A nanobody against Cmr5 from Paenibacillus aquistagni

This site on Cmr5, a protein associated with type III-B CRISPR systems, poses a mixed chemical problem. Its helices present acidic side chains beside an arginine and several glutamines, with leucines and aromatic rings close by. A binder has to cover the nonpolar surface while giving partners to the polar groups it shields from water. Nothing here is tested at the bench: all structures and effects on binding are computed.

Target sequence: MKSIDHHYAKVAYQCVMQQSEATGSEAESYGRLCHKFPSMVMLNGLRLTATYFYSNHKEDPAYLRYLEDMGQALNFAEWNNIPDAEYRHLSRNALQASIWFKRYAEAILHVNAEQISLYKEGAQK

Starting nanobody: QVQLVESGGGLVQAEGSLRLSCLVSGDTSDKDSKGWYRQAPGKQREFVARIQRGDVTNYADSVRGRFTISKDNSKKTLYLQMGSLQPEDTAVYYCRLLSKEFYWGQGTQVTVSS

In silico complex, binder last:
């Protein structure tokens, strides 16, 4: 496996481990976004996905935490203004990095696709 | 409103040291993720170091072992101790805070001469 994949795995591990020290609802929220992000990028593209995450931070602070952590993996910080010149490269790398976040959300936070709907119902309490 | 004010930049010779400071003011938490980014001429802003809740630190590979991030919560100040500086470290260094929003400071110039 290429060194860039090892970099993504290392950063994702560190970021997801940080969330495992949060409350259960905070960790589940972050884990839900780890699963949701790659699917949204595949269906809607990176720009719309990043805009959605950035715009929803007032509803759930995990949105900005995820973007910040993804930015660490990609060495990128300006999620509310993605330059056109970097869009294709950033999109490919974001998908690649996000798979490691998803894997660690399952392994460390114990959040998978089946648990996403349960978290949503619990947060409404 | 949150403000971040960097200081401590300047001109230094290769192999030298500098300590950057970032004063955080406004309604923030000591547990907010905070860190340093830098931007060299003609390049995008890149990650340098950050400290998260639980005092967990992360460093870019290019600075690991040479830079140390720390904080003093009583002074509401974030630090970056930079050692073994090289010309490649020349950049504007920015403080960044993730609180309820992303916040940036105005930046402080670090110039490392050979």
């Amino acid at each position: 496996m290429k060194s860039i994949d090892h970099h993504y795995a290392k950063v994702a591990y560190q970021c997801v481990m940080q969330q495992s020290e949060a409350t259960g609802s905070e960790a589940e929220s972050y884990g839900r976004l780890c699963h949701k992000f790659p699917s949204m990028v595949m269906l809607n593209g990176l720009r719309l996905t990043a805009t959605y995450f950035y715009s929803n931070h007032k509803e759930d602070p995990a949105y900005l935490r995820y973007l910040e952590d993804m930015g660490q993996a990609l060495n990128f910080a300006e999620w509310n203004n993605i330059p056109d010149a970097e869009y294709r490269h950033l999109s490919r790398n974001a998908l690649q990095a996000s798979i490691w976040f998803k894997r660690y959300a399952e392994a460390i936070l114990h959040v998978n696709a089946e648990q996403i709907s349960l978290y949503k119902e619990g947060a409404q309490k | 409103q949150v403000q971040l004010v960097e200081s401590g930049g300047g001109l230094v010779q290769a192999e030298g040291s500098l300590r950057l400071s970032c004063l955080v003011s406004g309604d923030t938490s000591d547990k907010d993720s905070k860190g340093w980014y830098r931007q060299a001429p003609g390049k995008q802003r890149e990650f340098v170091a950050r400290i998260q809740r639980g005092d967990v630190t992360n460093y870019a590979d290019s600075v690991r072992g040479r830079f140390t991030i720390s904080k003093d919560n009583s002074k509401k100040t974030l630090y970056l101790q930079m050692g073994s500086l090289q010309p490649e470290d020349t950049a504007v260094y920015y403080c960044r805070l993730l609180s309820k929003e992303f916040y940036w400071g105005q930046g402080t110039q670090v110039t490392v001469s050979s």

Numbering is sequential along each chain and follows no antibody scheme. In the starting model, Arg50 in the binder's CDR2 forms salt bridges with target Glu68 and Asp69. In CDR3, Arg96 also pairs with target Glu68, while Leu98 and Phe102 lie against target Leu64. The framework meets the target loop from Asn75 to Glu78. Each mutant is made from the parent sequence, meaning the best design so far, and every replacement is in the binder.

K100P, in CDR3, ranks far lower than the starting design. Lys100 only grazes target His57 and Leu64, yet the mutant cannot be placed reliably on the target. Such light contacts do not explain the loss. Proline restricts the backbone and removes its amide hydrogen, so it may distort the loop.

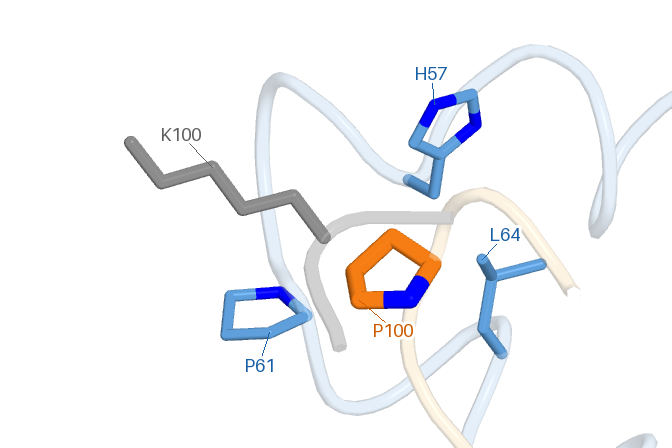
K100P laid onto the parent's pose, with the old side chain in gray, the new one in orange and target His57, Pro61 and Leu64 in blue. In every panel, a dashed line is a polar contact in that particular model; only those that persist from model to model count as bonds in the text.

G54Y/R96Q is predicted to weaken binding sharply. Gly54 in CDR2 sits just within reach of target Gln18, and Arg96 in CDR3 forms a salt bridge with target Glu68. The mutant adds a large ring at the first position, removes the charge at the second, and has no dependable binding mode. Either change could be responsible.

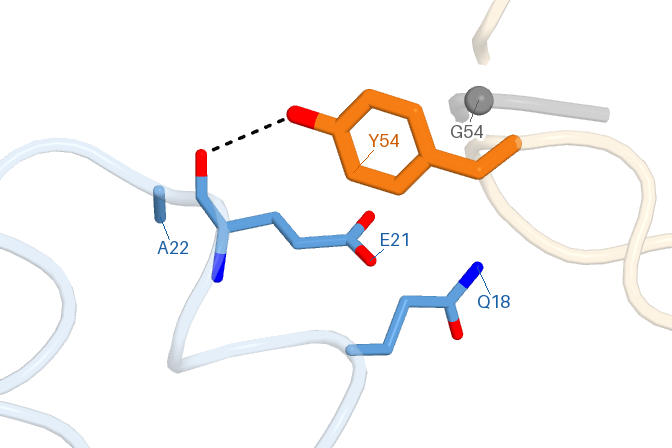
G54Y beside target Gln18, Glu21 and Ala22.

With K100L/F102Y, the modelled interface deteriorates badly. Lys100 is peripheral, whereas Phe102 rests against target Tyr54, Leu64 and Glu68. Tyrosine would bring a hydroxyl into these partly nonpolar surroundings, but the mutant's placement is uncertain and the two CDR3 replacements cannot be separated here.

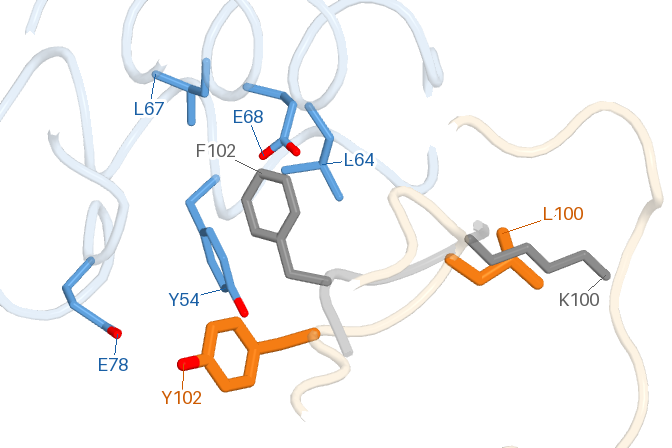
K100L/F102Y laid onto the parent's pose, with target Tyr54, Leu64, Leu67, Glu68 and Glu78.

Q52L/F102I ranks far below the parent sequence. Gln52 in CDR2 lies against target Gln18, and leucine removes its polar amide. At position 102, a shorter, branched side chain replaces the ring that meets target Tyr54 and Leu64. No convincing complex emerges, so the share of each replacement is unknown.

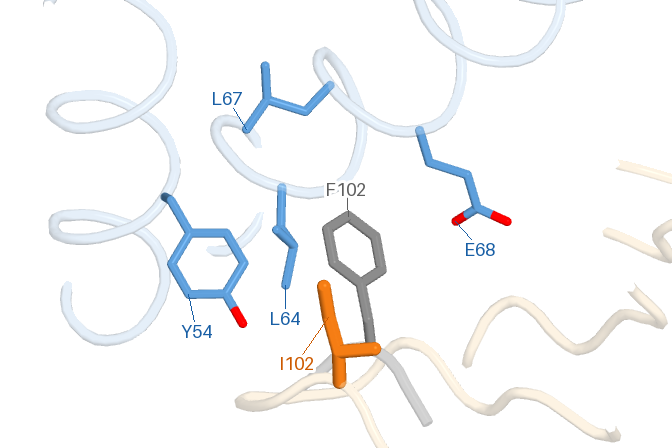
F102I among target Tyr54, Leu64, Leu67 and Glu68.

F102M on its own is predicted to weaken binding greatly. Methionine is hydrophobic and fairly large, but the model no longer settles on an orientation for the binder. The surface around target Tyr54 and Leu64 appears to need more than nonpolar bulk, perhaps the flat, rigid face of a phenyl ring.

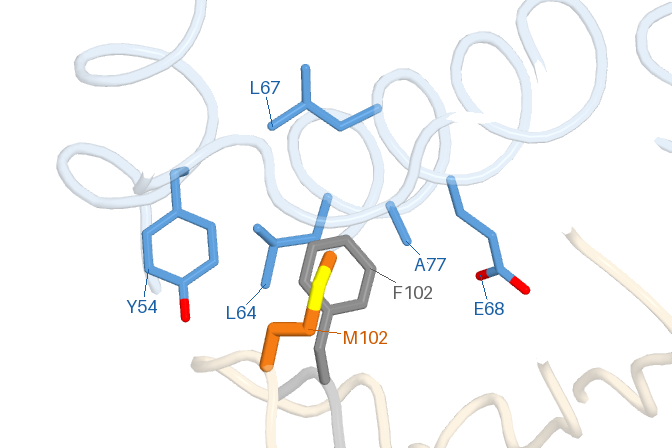
F102M with target Tyr54, Leu64, Leu67, Glu68 and Ala77.

E101D ranks higher and becomes the parent sequence. Glu101 in CDR3 only brushes target His57, Lys58 and Leu64, while Asp101 lies against target Tyr54 and hydrogen-bonds to it. Binder Phe102 also gains contact with target Trp79, although binder Val56 leaves target Gln18. The charge is unchanged, so the benefit probably comes from geometry: a side chain shorter by one methylene holds its carboxylate where the tyrosine can reach it.

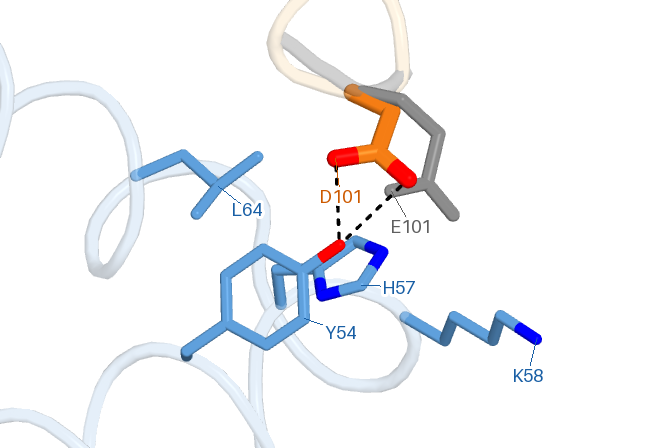
E101D with target Tyr54, His57, Lys58 and Leu64.

F102Y, made on the new parent, ranks far lower. Phe102 is now surrounded by target Tyr54, Leu64, Glu68 and Trp79, and with tyrosine there the complex is poorly defined. A hydroxyl is the only addition, which suggests that it lacks room or a partner to make up for lost water. It may also have been enough to account for the K100L/F102Y result.

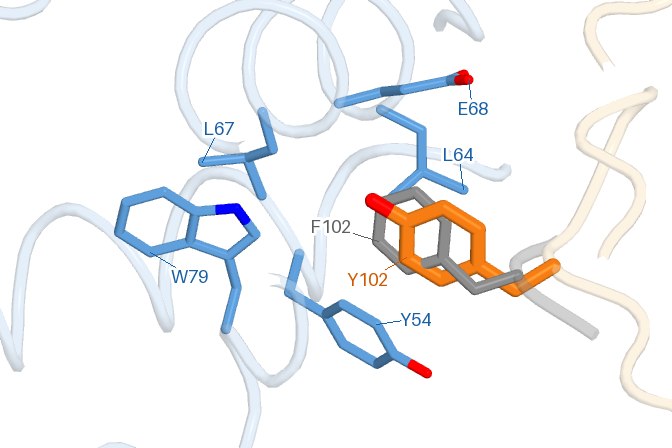
F102Y among target Tyr54, Leu64, Leu67, Glu68 and Trp79.

The modelled interface deteriorates severely with R96K/L98F. In the parent, Arg96 pairs with target Glu68 and Leu98 lies across target Leu64, Arg65 and Glu68; the mutant has no trustworthy placement. Lysine keeps the charge but lacks arginine's broad guanidinium group, and phenylalanine may crowd the helix. Either or both could matter.

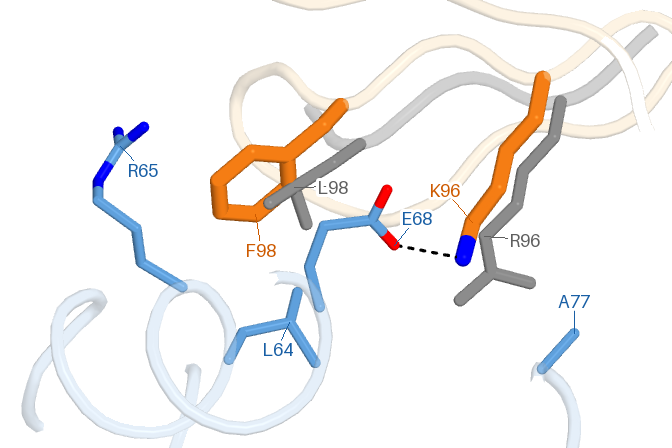
R96K/L98F facing target Leu64, Arg65, Glu68 and Ala77.

R53F/F102T is predicted to weaken binding by a wide margin. Arg53 in CDR2 hydrogen-bonds through its backbone to target Gln18 but sits near the like charge of target Arg65. Any relief from removing that repulsion is hidden, because threonine takes away the ring at position 102 at the same time, and the model finds no clear way to seat the mutant.

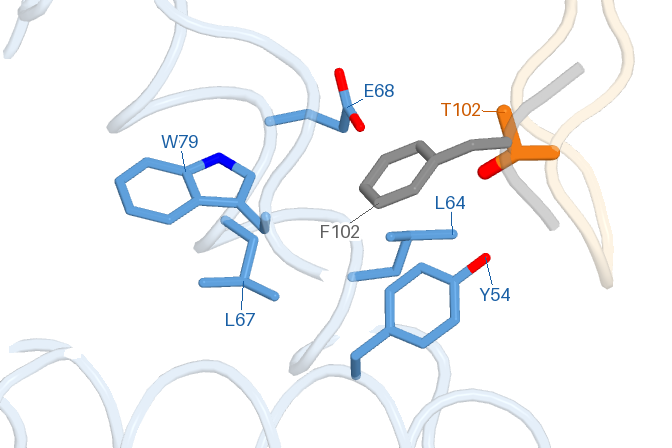
F102T with target Tyr54, Leu64, Leu67, Glu68 and Trp79.

R50E/D101Q ranks much lower. Arg50 forms salt bridges with target Glu68 and Asp69 and hydrogen-bonds to Gln72 and the Glu68 backbone, so a glutamate here would face two acids. Glutamine at position 101 replaces the carboxylate that engages target Tyr54. Charge repulsion is a plausible cause, but it is not isolated, and the mutant's contacts are too uncertain to read.

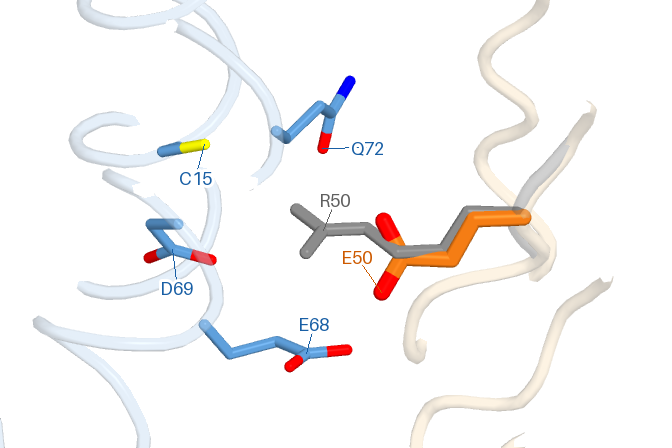
R50E laid onto the parent's pose, near target Cys15, Glu68, Asp69 and Gln72.

L98W causes a large deterioration of the modelled interface. Where leucine fits against target Leu64, Arg65 and Glu68, tryptophan leaves the binder without a well-defined position. The indole is probably too large for the space between CDR3 and this helix, a reading consistent with the mutant that carries L98F.

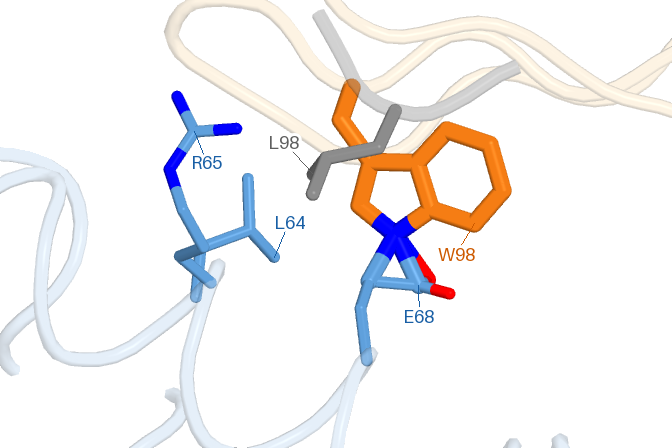
L98W against target Leu64, Arg65 and Glu68.

L98N ranks lower than the parent sequence. Asn98 stays against target Glu68 and hydrogen-bonds to it, as binder Ser33 now does too, but it gives up leucine's contacts with target Leu64 and Arg65. Binder Asp101 no longer nestles against target Tyr54, and framework Gln44 loses target Glu86. The new polar contacts apparently do not repay these losses.

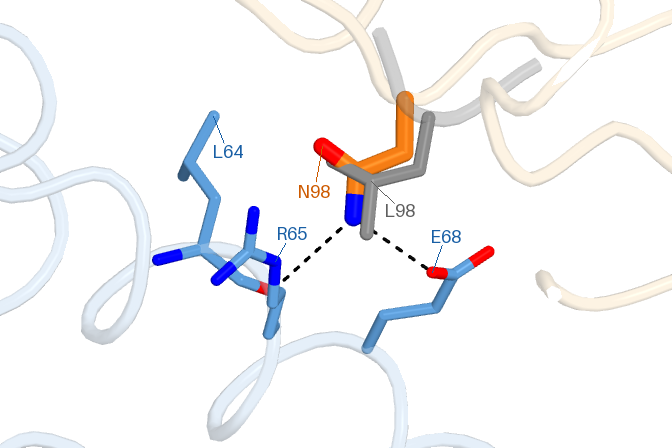
L98N beside target Leu64, Arg65 and Glu68.

R50K is predicted to weaken binding. Lysine retains the salt bridge to target Asp69 and the hydrogen bond to Gln72, but loses arginine's hold on the side chain and backbone of Glu68. Among other shifts, binder Ser99 picks up hydrogen bonds to target Glu68, and binder Leu98 parts from target Leu64. Positive charge alone seems insufficient, perhaps because a guanidinium can span more acceptors than an amine.

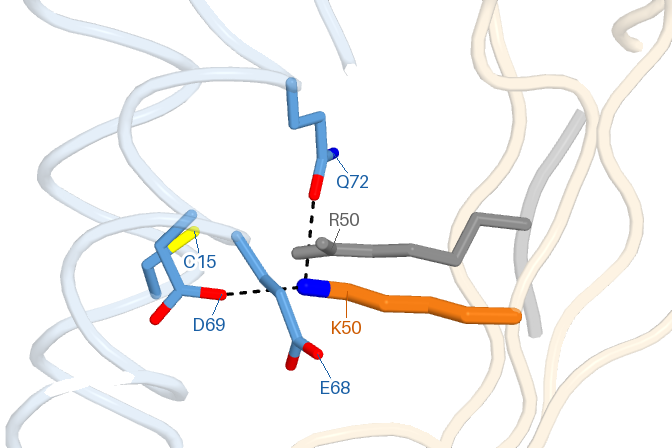
R50K with target Cys15, Glu68, Asp69 and Gln72.

R50T/F102S ranks far lower. Thr50 still touches and hydrogen-bonds to target Gln72, but the salt bridges to Glu68 and Asp69 are gone. Ser102 merely skims target Leu64, leaving Tyr54 and Trp79 without the ring. Both charge pairing and nonpolar contact suffer, and gains such as a hydrogen bond from binder Asp101 to target His57 do not appear to compensate.

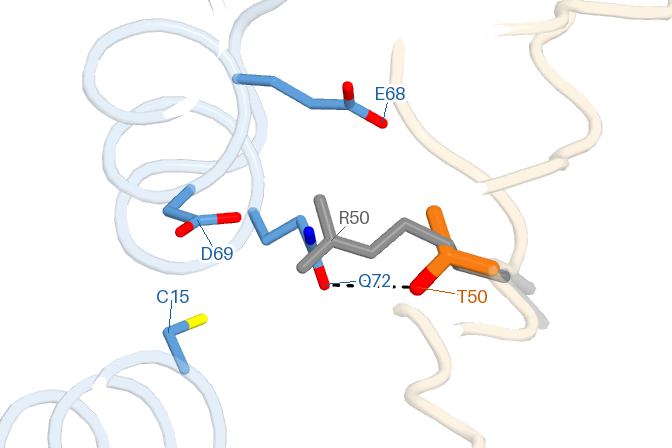
R50T near target Cys15, Glu68, Asp69 and Gln72.

With Q52H/L98A the modelled interface improves, and both replacements join E101D in the parent sequence. Whereas Gln52 leans on target Gln18, His52 lies against target Glu68 and Gln72 and hydrogen-bonds to Asp69 and Gln72. Ala98 keeps contact only with target Glu68, which binder Ser33 now engages as well. Losses include the salt bridge from binder Arg50 to target Asp69. The imidazole, able to donate and accept hydrogen bonds, may take over part of that role while alanine eases the fit against the helix, but neither replacement is tested alone.

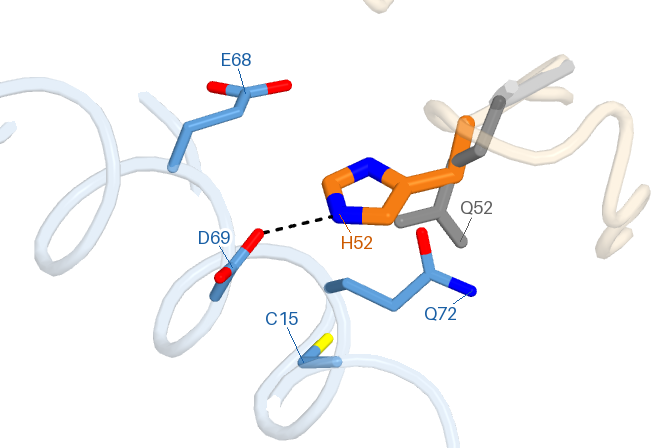
Q52H, with the previous binder laid onto the new pose, beside target Cys15, Glu68, Asp69 and Gln72.

G54N ranks far below this updated parent. Gly54 has only glancing contact with target Gln18, yet asparagine leaves the binding mode unresolved. The contacts offer little explanation. CDR2 may rely on glycine's backbone freedom, or on the absence of a side chain here.

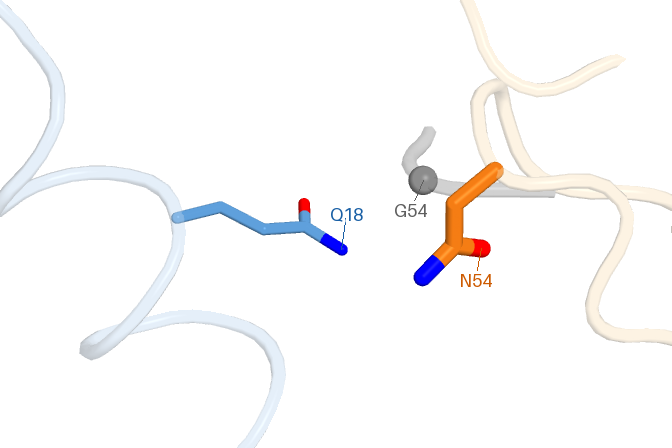
G54N laid onto the parent's pose, next to target Gln18.

G54I is predicted to weaken binding substantially. Ile54 does find new contacts, with target Gln14 and Cys15, but the interface shifts elsewhere: binder Arg45 loses its salt bridge to target Glu78, and binder Ser33 and Gln44 no longer rest against target Glu68 and Pro83, respectively. A side chain at this position may push the whole binder out of register, despite some gains.

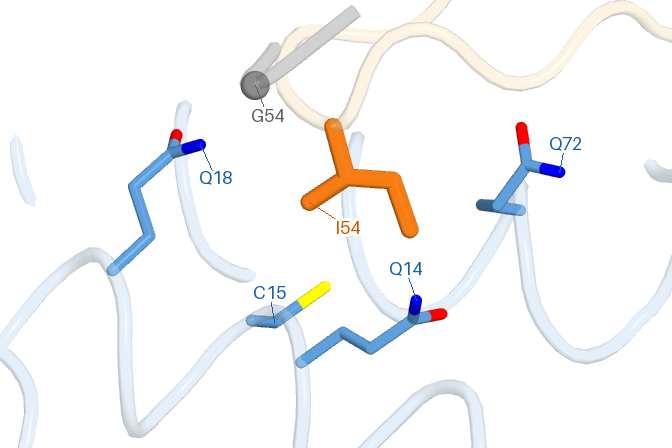
G54I with target Gln14, Cys15, Gln18 and Gln72.

The best design overall is Q52H/L98A/E101D, which ranks far higher than the start and has a confidently modelled interface.

Final sequence: QVQLVESGGGLVQAEGSLRLSCLVSGDTSDKDSKGWYRQAPGKQREFVARIHRGDVTNYADSVRGRFTISKDNSKKTLYLQMGSLQPEDTAVYYCRLASKDFYWGQGTQVTVSS

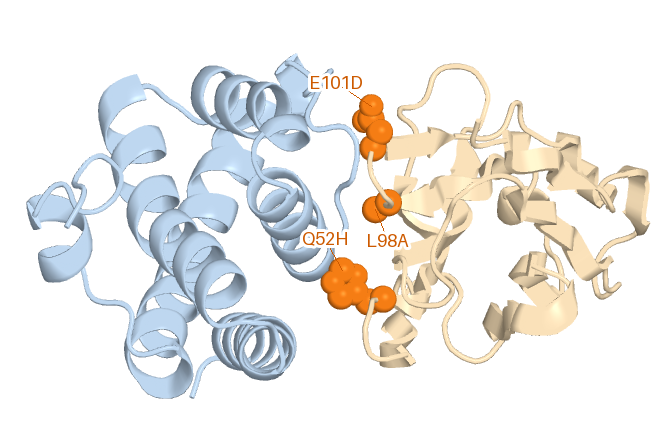
The whole final complex, with the target in pale blue, the binder in pale orange and the side chains of Q52H/L98A/E101D as orange spheres.

The predictions favor a binder that answers the target's Glu68, Asp69 and Gln72 with positive charge and well-placed hydrogen bonds. Binder Arg50 and Arg96 pair with Glu68, Ser33 hydrogen-bonds to it, and His52 reaches Asp69 and Gln72. Arginine is preferred even to lysine at position 50; the case for Arg96 rests on its contacts and on double mutants. Binder Arg53 adds a salt bridge to target Asp69, and framework Tyr37, Arg45, Phe47 and Trp104 hold the neighbouring target loop.

For the nonpolar patch of target Tyr54, Leu64, Leu67 and Trp79, the predictions favor phenylalanine at binder position 102, with a short aspartate at 101 bonding to Tyr54. They accept a small nonpolar side chain at 98, at least alongside His52, and prefer glycine at 54. They argue against large rings or asparagine at 98, proline at 100, loss of the guanidinium at 50, and even close substitutes for Phe102 such as tyrosine or methionine.